# Fitting a minibinder to a bacterial adenylyltransferase

How can a binder cover exposed hydrophobic side chains while accommodating the amides and charges among them? That is the problem posed by this patch of helices and loops on a probable nicotinate-nucleotide adenylyltransferase from a Chlamydiota bacterium.

Target sequence: MENHLVRRKVGFFGGTFDPIHFGHLNLALQILEIHKLDQIFFSPANFSPEKGESPPTAPKKARKEMVELAIEEIPEFTVIDIELEREGPSYTIDTIKLLQKQMPEVEFYLILGEDILKGLPRWKDVEKLLEMAPPLVGGRHKADSPDLPELIQKKIHKGRTPIPSMEISSTELRTLLHQKKYCGQWIPAKVLDYIHKHKLY

Starting 81-residue minibinder: HLDEASRESIEEFFRELFAEYFGDYGDYTTATVMRVRQEIMKEFRSGGFDDPENIALLNQVMFRLQVAALRRNRRRREARQ

Predicted structure:
Amino acid sequence: MENHLVRRKVGFFGGTFDPIHFGHLNLALQILEIHKLDQIFFSPANFSPEKGESPPTAPKKARKEMVELAIEEIPEFTVIDIELEREGPSYTIDTIKLLQKQMPEVEFYLILGEDILKGLPRWKDVEKLLEMAPPLVGGRHKADSPDLPELIQKKIHKGRTPIPSMEISSTELRTLLHQKKYCGQWIPAKVLDYIHKHKLY
Amino acid sequence: HLDEASRESIEEFFRELFAEYFGDYGDYTTATVMRVRQEIMKEFRSGGFDDPENIALLNQVMFRLQVAALRRNRRRREARQ
């Protein structure tokens, strides 16, 4: 009998989380359960040029705290600040390399929503990244999925995960919050209270 | 605005509806909770209960039920080992 230890399976869920919402939580919960992951690391981004996003609206400390509030009752979920503690742009491949060096016994998986796939080919060293941390892509996987390069299609195929999802846009939420409109249907109550207390957005 | 009595009443309704659909909590997954949510949203829209505060309560209850399903299913797997 071979003396192999069962390796920990950890999902890496990078995002701006500006703010975190039920769409993020629903994706993470279903991926954790379906793929039997031991843990998910929520990694708020500092600055993510590979995703082509505008700078975050809420400060990084606030985004981290909102994620902590949203996941506080889920021991399988952990916030990590590895990207927030570095200066300059955050590239996912660089973060995964650091995590793998720190935790060589862990099998890392990328947690992606279907909406991210269109931009995925432009990520830094994306083919190496998807080899190091195979992607688990949650969504409805409609027929109008983006046209992706064949090599990337092959690397995401195994981890495609049809799930009932919530279509929630942080950009639309930030607009509604700025207009002082009620957003409790999309944002956990503790996070919404934090947003109001600190006058975010 | 949701007061505590309204919230408790709505939570009891969802627990009874969910139990009727699946029996007890131990037979569902985080995905099936969301499928039930989709059905409840259809009822909310047709019955005029789809104001933002009611949807907020629904989503918060469904989130708690997803977490409960995860914990129960993990305990059941561990008990069989």
């Amino acid at each position: 009998m071979e003396n192999h230890l069962v390796r920990r399976k950890v999902g890496f869920f990078g995002g701006t989380f500006d703010p975190i919402h039920f769409g993020h939580l629903n994706l993470a919960l279903q991926i954790l359960e379906i793929h039997k992951l031991d843990q998910i690391f929520f990694s708020p981004a500092n600055f993510s040029p590979e995703k082509g996003e505008s700078p975050p609206t809420a400060p990084k400390k606030a985004r981290k705290e909102m994620v902590e509030l949203a996941i506080e009752e889920i021991p399988e979920f952990t916030v990590i600040d590895i990207e927030l503690e570095r200066e300059g742009p955050s590239y996912t491949i660089d973060t995964i390399k650091l995590l793998q060096k720190q935790m060589p016994e862990v099998e890392f998986y990328l947690i992606l929503g279907e909406d991210i796939l269109k931009g995925l080919p432009r990520w830094k060293d994306v083919e190496k990244l998807l080899e190091m941390a195979p992607p688990l892509v949650g969504g409805r996987h409609k027929a109008d999925s983006p046209d992706l390069p064949e090599l990337i299609q092959k690397k995401i195929h195994k981890g495609r995960t049809p799930i009932p999802s919530m279509e929630i846009s942080s950009t639309e939420l930030r607009t509604l919050l700025h207009q002082k409109k009620y957003c409790g249907q999309w944002i956990p109550a503790k996070v919404l209270d934090y947003i109001h207390k600190h006058k975010l957005y | 605005h949701l007061d505590e009595a309204s919230r408790e009443s709505i939570e009891e309704f969802f627990r009874e509806l969910f139990a009727e659909y699946f029996g007890d909590y131990g037979d569902y997954t985080t995905a099936t909770v969301m499928r039930v949510r989709q059905e409840i949203m259809k009822e909310f829209r047709s019955g005029g209960f789809d104001d933002p505060e009611n949807i907020a309560l629904l989503n918060q209850v469904m989130f708690r039920l997803q977490v409960a399903a995860l914990r129960r299913n993990r305990r059941r797997r561990e008990a069989r080992q």

All structures and outcomes here come from computation, not laboratory measurement. Each round modifies the baseline, the best design so far, and is compared with it. Residues belong to the binder unless marked as the target's.

## Round 1

Q: What do A56G and R75A do in helix 3?

A: The design ranks about the same. Without its methyl group, residue 56 only grazes target Y182 and G184, while Q60 gains a hydrogen bond to the target's G184 backbone, perhaps compensating. Residue 75 makes no lasting contact in either form. The baseline stays.

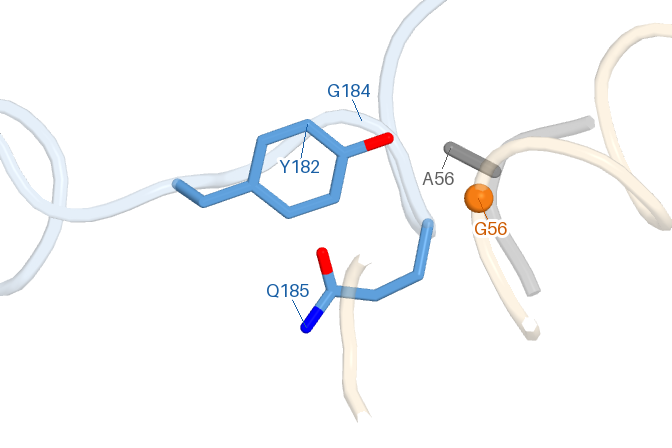
A56G beside target Y182, G184 and Q185, with the old side chain gray, the new one orange and target residues blue. In every panel, a dashed line is a polar contact in that particular model; the description keeps to bonds found in a majority of the models.

## Round 2

Q: How do Q66R, V67E and R74F fare?

A: The variant ranks far worse. In the baseline, Q66 hydrogen-bonds to target N26, V67 touches target I74, and R74 pairs with target E76. The variant cannot be placed reliably, so its contacts are unknown; new charges beside hydrophobic surface may be costly.

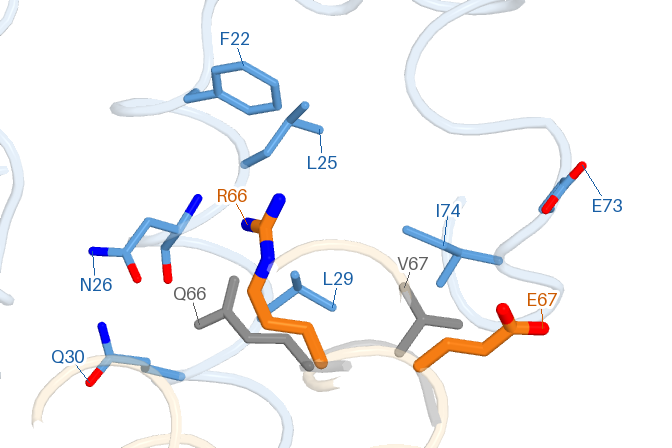
Q66R and V67E, overlaid on the earlier pose, near target N26, L29 and I74.

## Round 3

Q: What follows from Q38L, Q66Y and R71F?

A: The modelled interaction gets much weaker. Y66 keeps glutamine's partners and L38 meets target P164, but A31 and R35 lose that proline. F71 trades a hydrogen bond to the target's E73 backbone for contact with target P75. The rings may shift the binder.

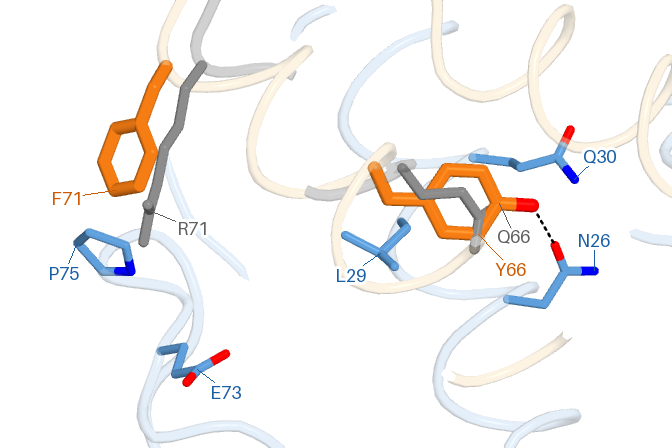
Q66Y and R71F with target N26, L29, E73 and P75.

## Round 4

Q: What happens with T30R, A31V and R35L in helix 2?

A: This design ranks far lower. R30 forms a salt bridge with target E33, and L35 stays on target P164, but residue 31 moves to target Q30 and I34. Q66 switches its hydrogen bond from target N26 to Q30, suggesting that the new contacts disturb the original fit.

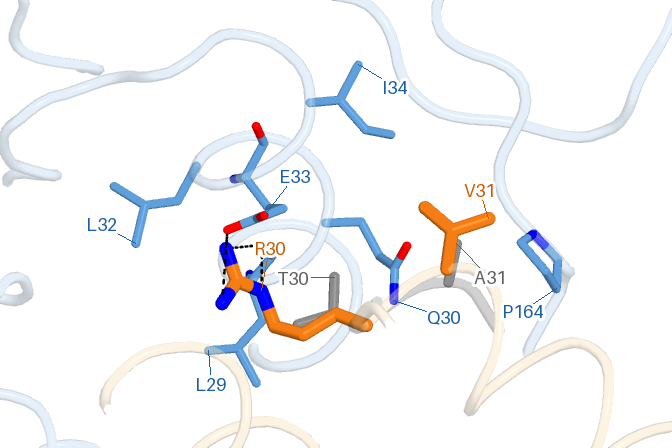
T30R and A31V near target Q30, E33, I34 and P164.

## Round 5

Q: What about F63M with R74W?

A: The rank barely moves. M63 retains phenylalanine's hydrophobic partners, target F22, L25 and L29, though it misses target I74. W74 gives up the salt bridge to target E76 without replacing it, so that bridge appears dispensable. Neither substitution is kept.

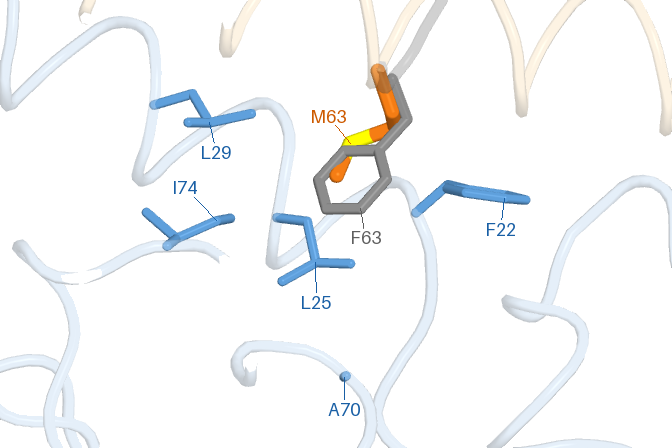
F63M among target F22, L25, L29 and I74.

## Round 6

Q: Where do L70F and R74E leave the design?

A: It ranks about level with the baseline, which stays. F70 adds target L29 and E76 to leucine's partners, but F63 loses target L29, and E74 cannot pair with the like-charged target E76. Gains and losses may cancel.

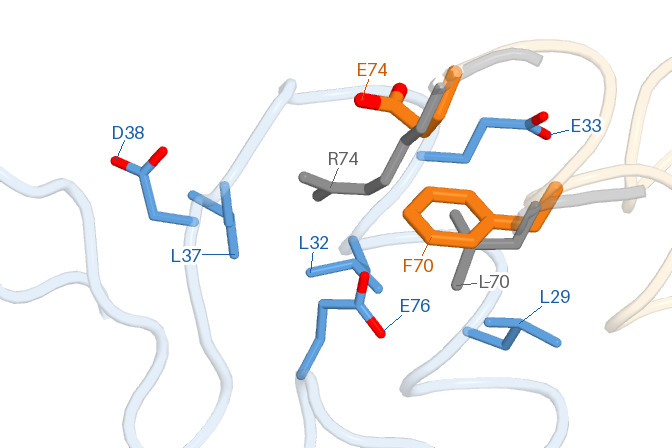
L70F and R74E beside target L29, L32, E33 and E76.

## Round 7

Q: What is the effect of Q66E and R74P?

A: The pair ranks worse. E66 keeps the hydrogen bond to target N26 but brings a charge against target L29. P74 loses the salt bridge, and proline tends to disrupt helices. Either could be responsible.

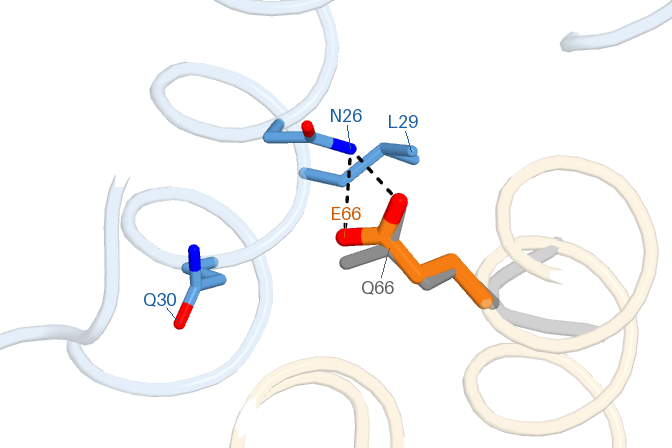
Q66E with target N26, L29 and Q30.

## Round 8

Q: How does the design respond to R35Y and Q66V?

A: It ranks much lower. Y35 only brushes target P164, where arginine rested. V66 still touches target L29 but cannot hydrogen-bond to target N26, and is probably too short to span both.

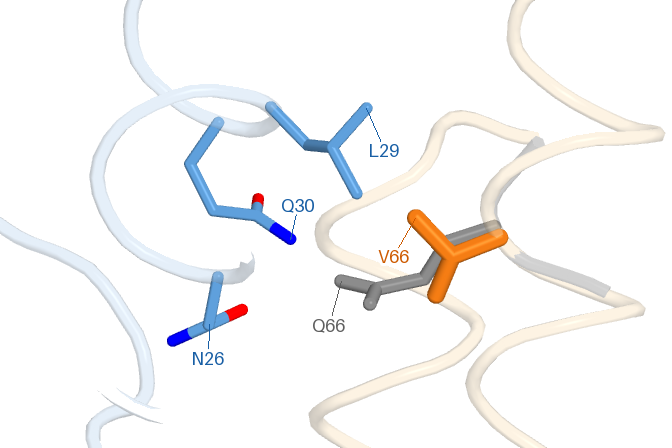
Q66V with target N26, L29 and Q30.

## Round 9

Q: What do A31T and Q66M bring?

A: The modelled interaction gets stronger. T31 keeps target P164 and adds a hydrogen bond to target Q30. M66 exchanges glutamine's hydrogen bond for packing across target N26, L29 and Q30, while M62 gains target F22. Flexible methionine plausibly suits this mixed surface, though the credit cannot be divided. Both substitutions enter the baseline.

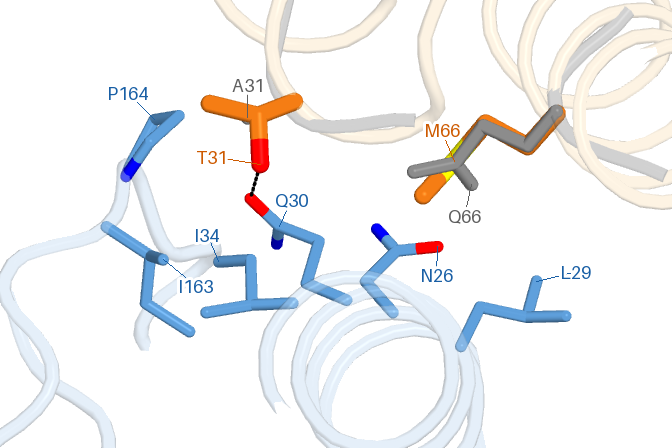
A31T and Q66M near target N26, L29, Q30 and P164.

## Round 10

Q: How do M66F and L70Q compare?

A: They rank far below the baseline. F66 misses target Q30, and M62 loses target F22 and N26, suggesting that the rigid ring fits poorly. Q70 hydrogen-bonds to target E76 but gives up leucine's contact with target E33.

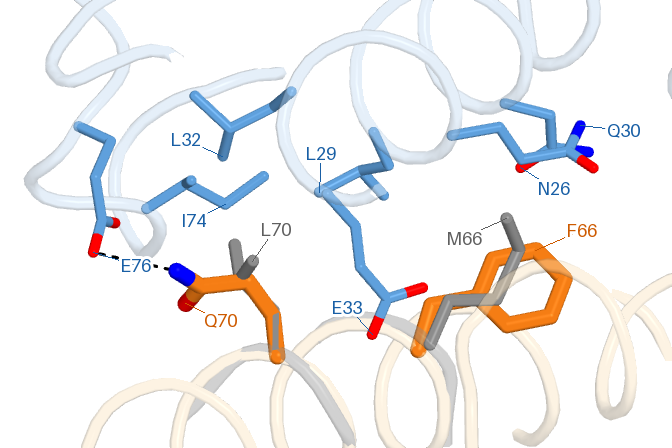
M66F and L70Q among target N26, L29, L32 and E76.

## Round 11

Q: What comes of L57V, N59A and R74K?

A: The design ranks lower. Residue 57 stays off the interface, and K74 preserves the salt bridge. A59 still touches target F22 but loses asparagine's hydrogen bond to the target's Q185 backbone, a plausible cost. M62 also loses packing.

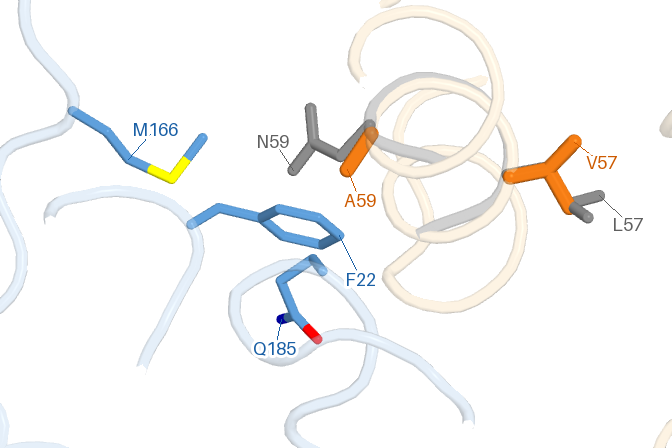
N59A and L57V with target F22, M166 and Q185.

## Round 12

Q: What happens with R35E, N73S and R74L?

A: The combination ranks higher. E35 stays on target P164, S73 replaces a hydrogen bond to target E33 with packing, and L74 touches target E76 without a salt bridge. R77 gains a hydrogen bond to the target's L37 backbone, which may help, though the contacts do not fully explain the gain. All three are carried forward.

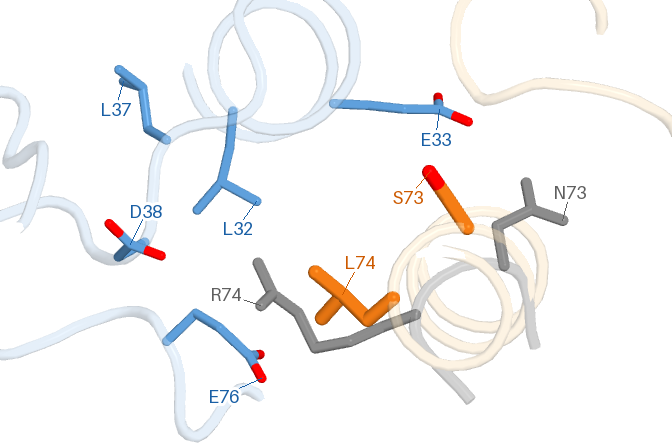
R74L and N73S near target E33, L37 and E76.

## Round 13

Q: How do N59A, Q60E and R71Q fare?

A: The modelled interaction weakens. A59 again forfeits the hydrogen bond to target Q185, and Q71 turns the baseline's salt bridge with target E76 into a neutral hydrogen bond. A new bond from E60 to the target's A189 backbone apparently cannot compensate.

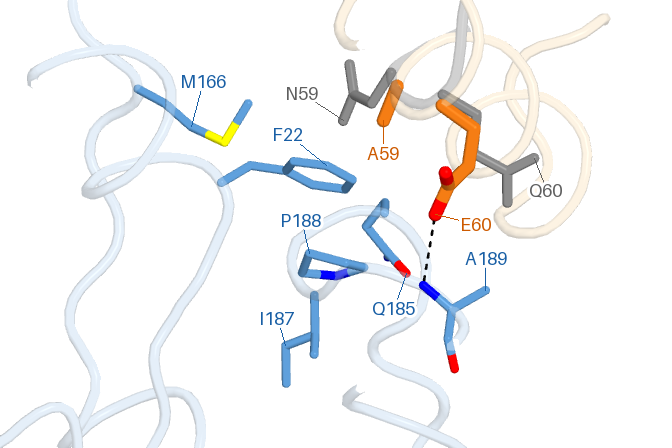
N59A and Q60E beside target F22, Q185 and A189.

## Round 14

Q: What about E35Y with I55A?

A: This variant ranks worse. Y35 and A55 keep their respective partners, target P164 and Q185, but M62 loses target N26 and M166. Alanine may cover less surface than isoleucine; the contacts leave the cause unclear.

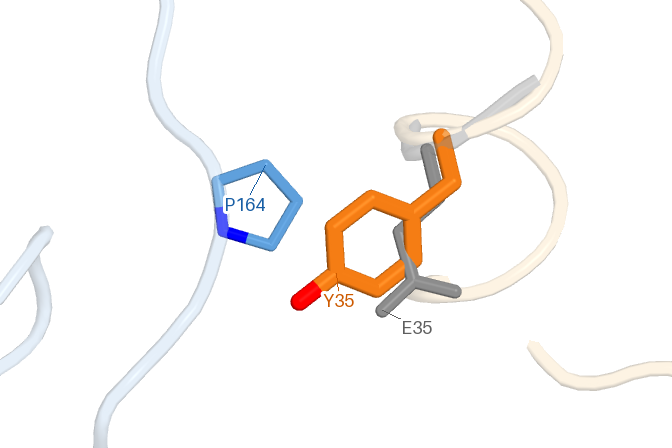
E35Y beside target P164.

## Round 15

Q: What do E53D and M66N do?

A: Together they rank lower. D53 only skims target Y182, which glutamate lay against. N66 hydrogen-bonds to target N26 but loses methionine's packing, and T31 loses its bond to target Q30. Both replacements probably lack reach.

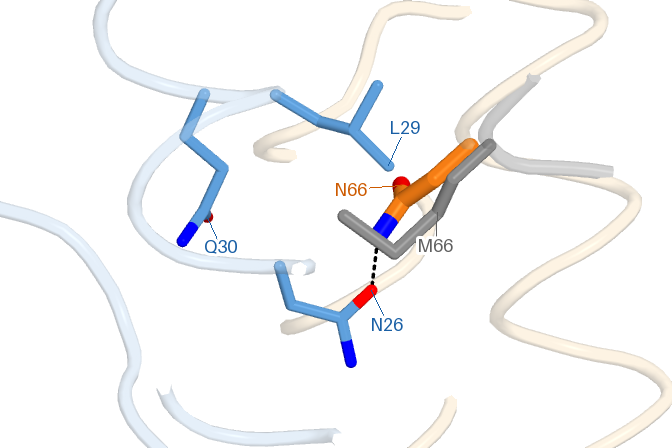
M66N with target N26, L29 and Q30.

## Round 16

Q: What follows from M34S and V67Y?

A: The modelled interaction gets weaker. S34 hydrogen-bonds to target N26, and Y67 to the target's E73 backbone. However, residue 34 loses target S165, T31 loses target P164, and M62 loses target N26 and M166. The lost packing may outweigh the new bonds.

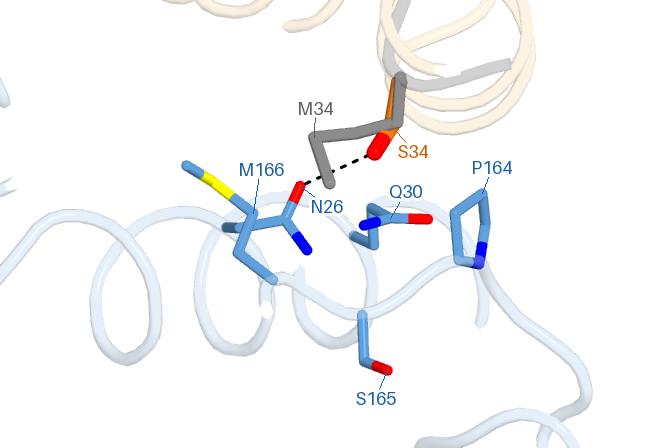
M34S near target N26, P164 and S165.

## What this target wants

The best design comes from round 12. It carries A31T, R35E, Q66M, N73S and R74L, and ranks far higher than the start.

Final sequence: HLDEASRESIEEFFRELFAEYFGDYGDYTTTTVMEVRQEIMKEFRSGGFDDPENIALLNQVMFRLMVAALRRSLRRREARQ

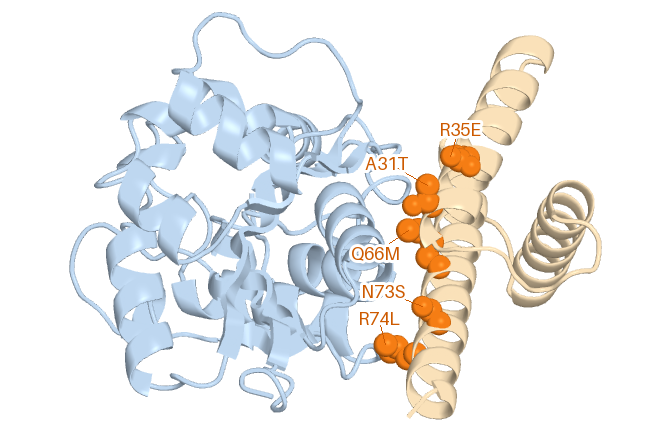
The final complex, with the target pale blue, the binder pale orange and side chains that differ from the start as orange spheres.

The predictions favor a hydrophobic center on helix 3: phenylalanine or methionine at 63 against target F22, L25 and L29, supported by M62, V67 and L70. At 66 they favor methionine's long, flexible chain. Designs with charged, aromatic or shorter residues there all rank lower, although each carries other substitutions too.

Around this center, the favored design places T31 by target Q30, M34 against target P164, and N59 where its amide reaches the target's Q185 backbone. Residues 52, 53, 55 and 56 cover the target's Y182–Q185 loop, and position 74 needs no salt bridge. The predictions argue against alanine at 59, tyrosine at 35, and giving up established packing for an extra hydrogen bond.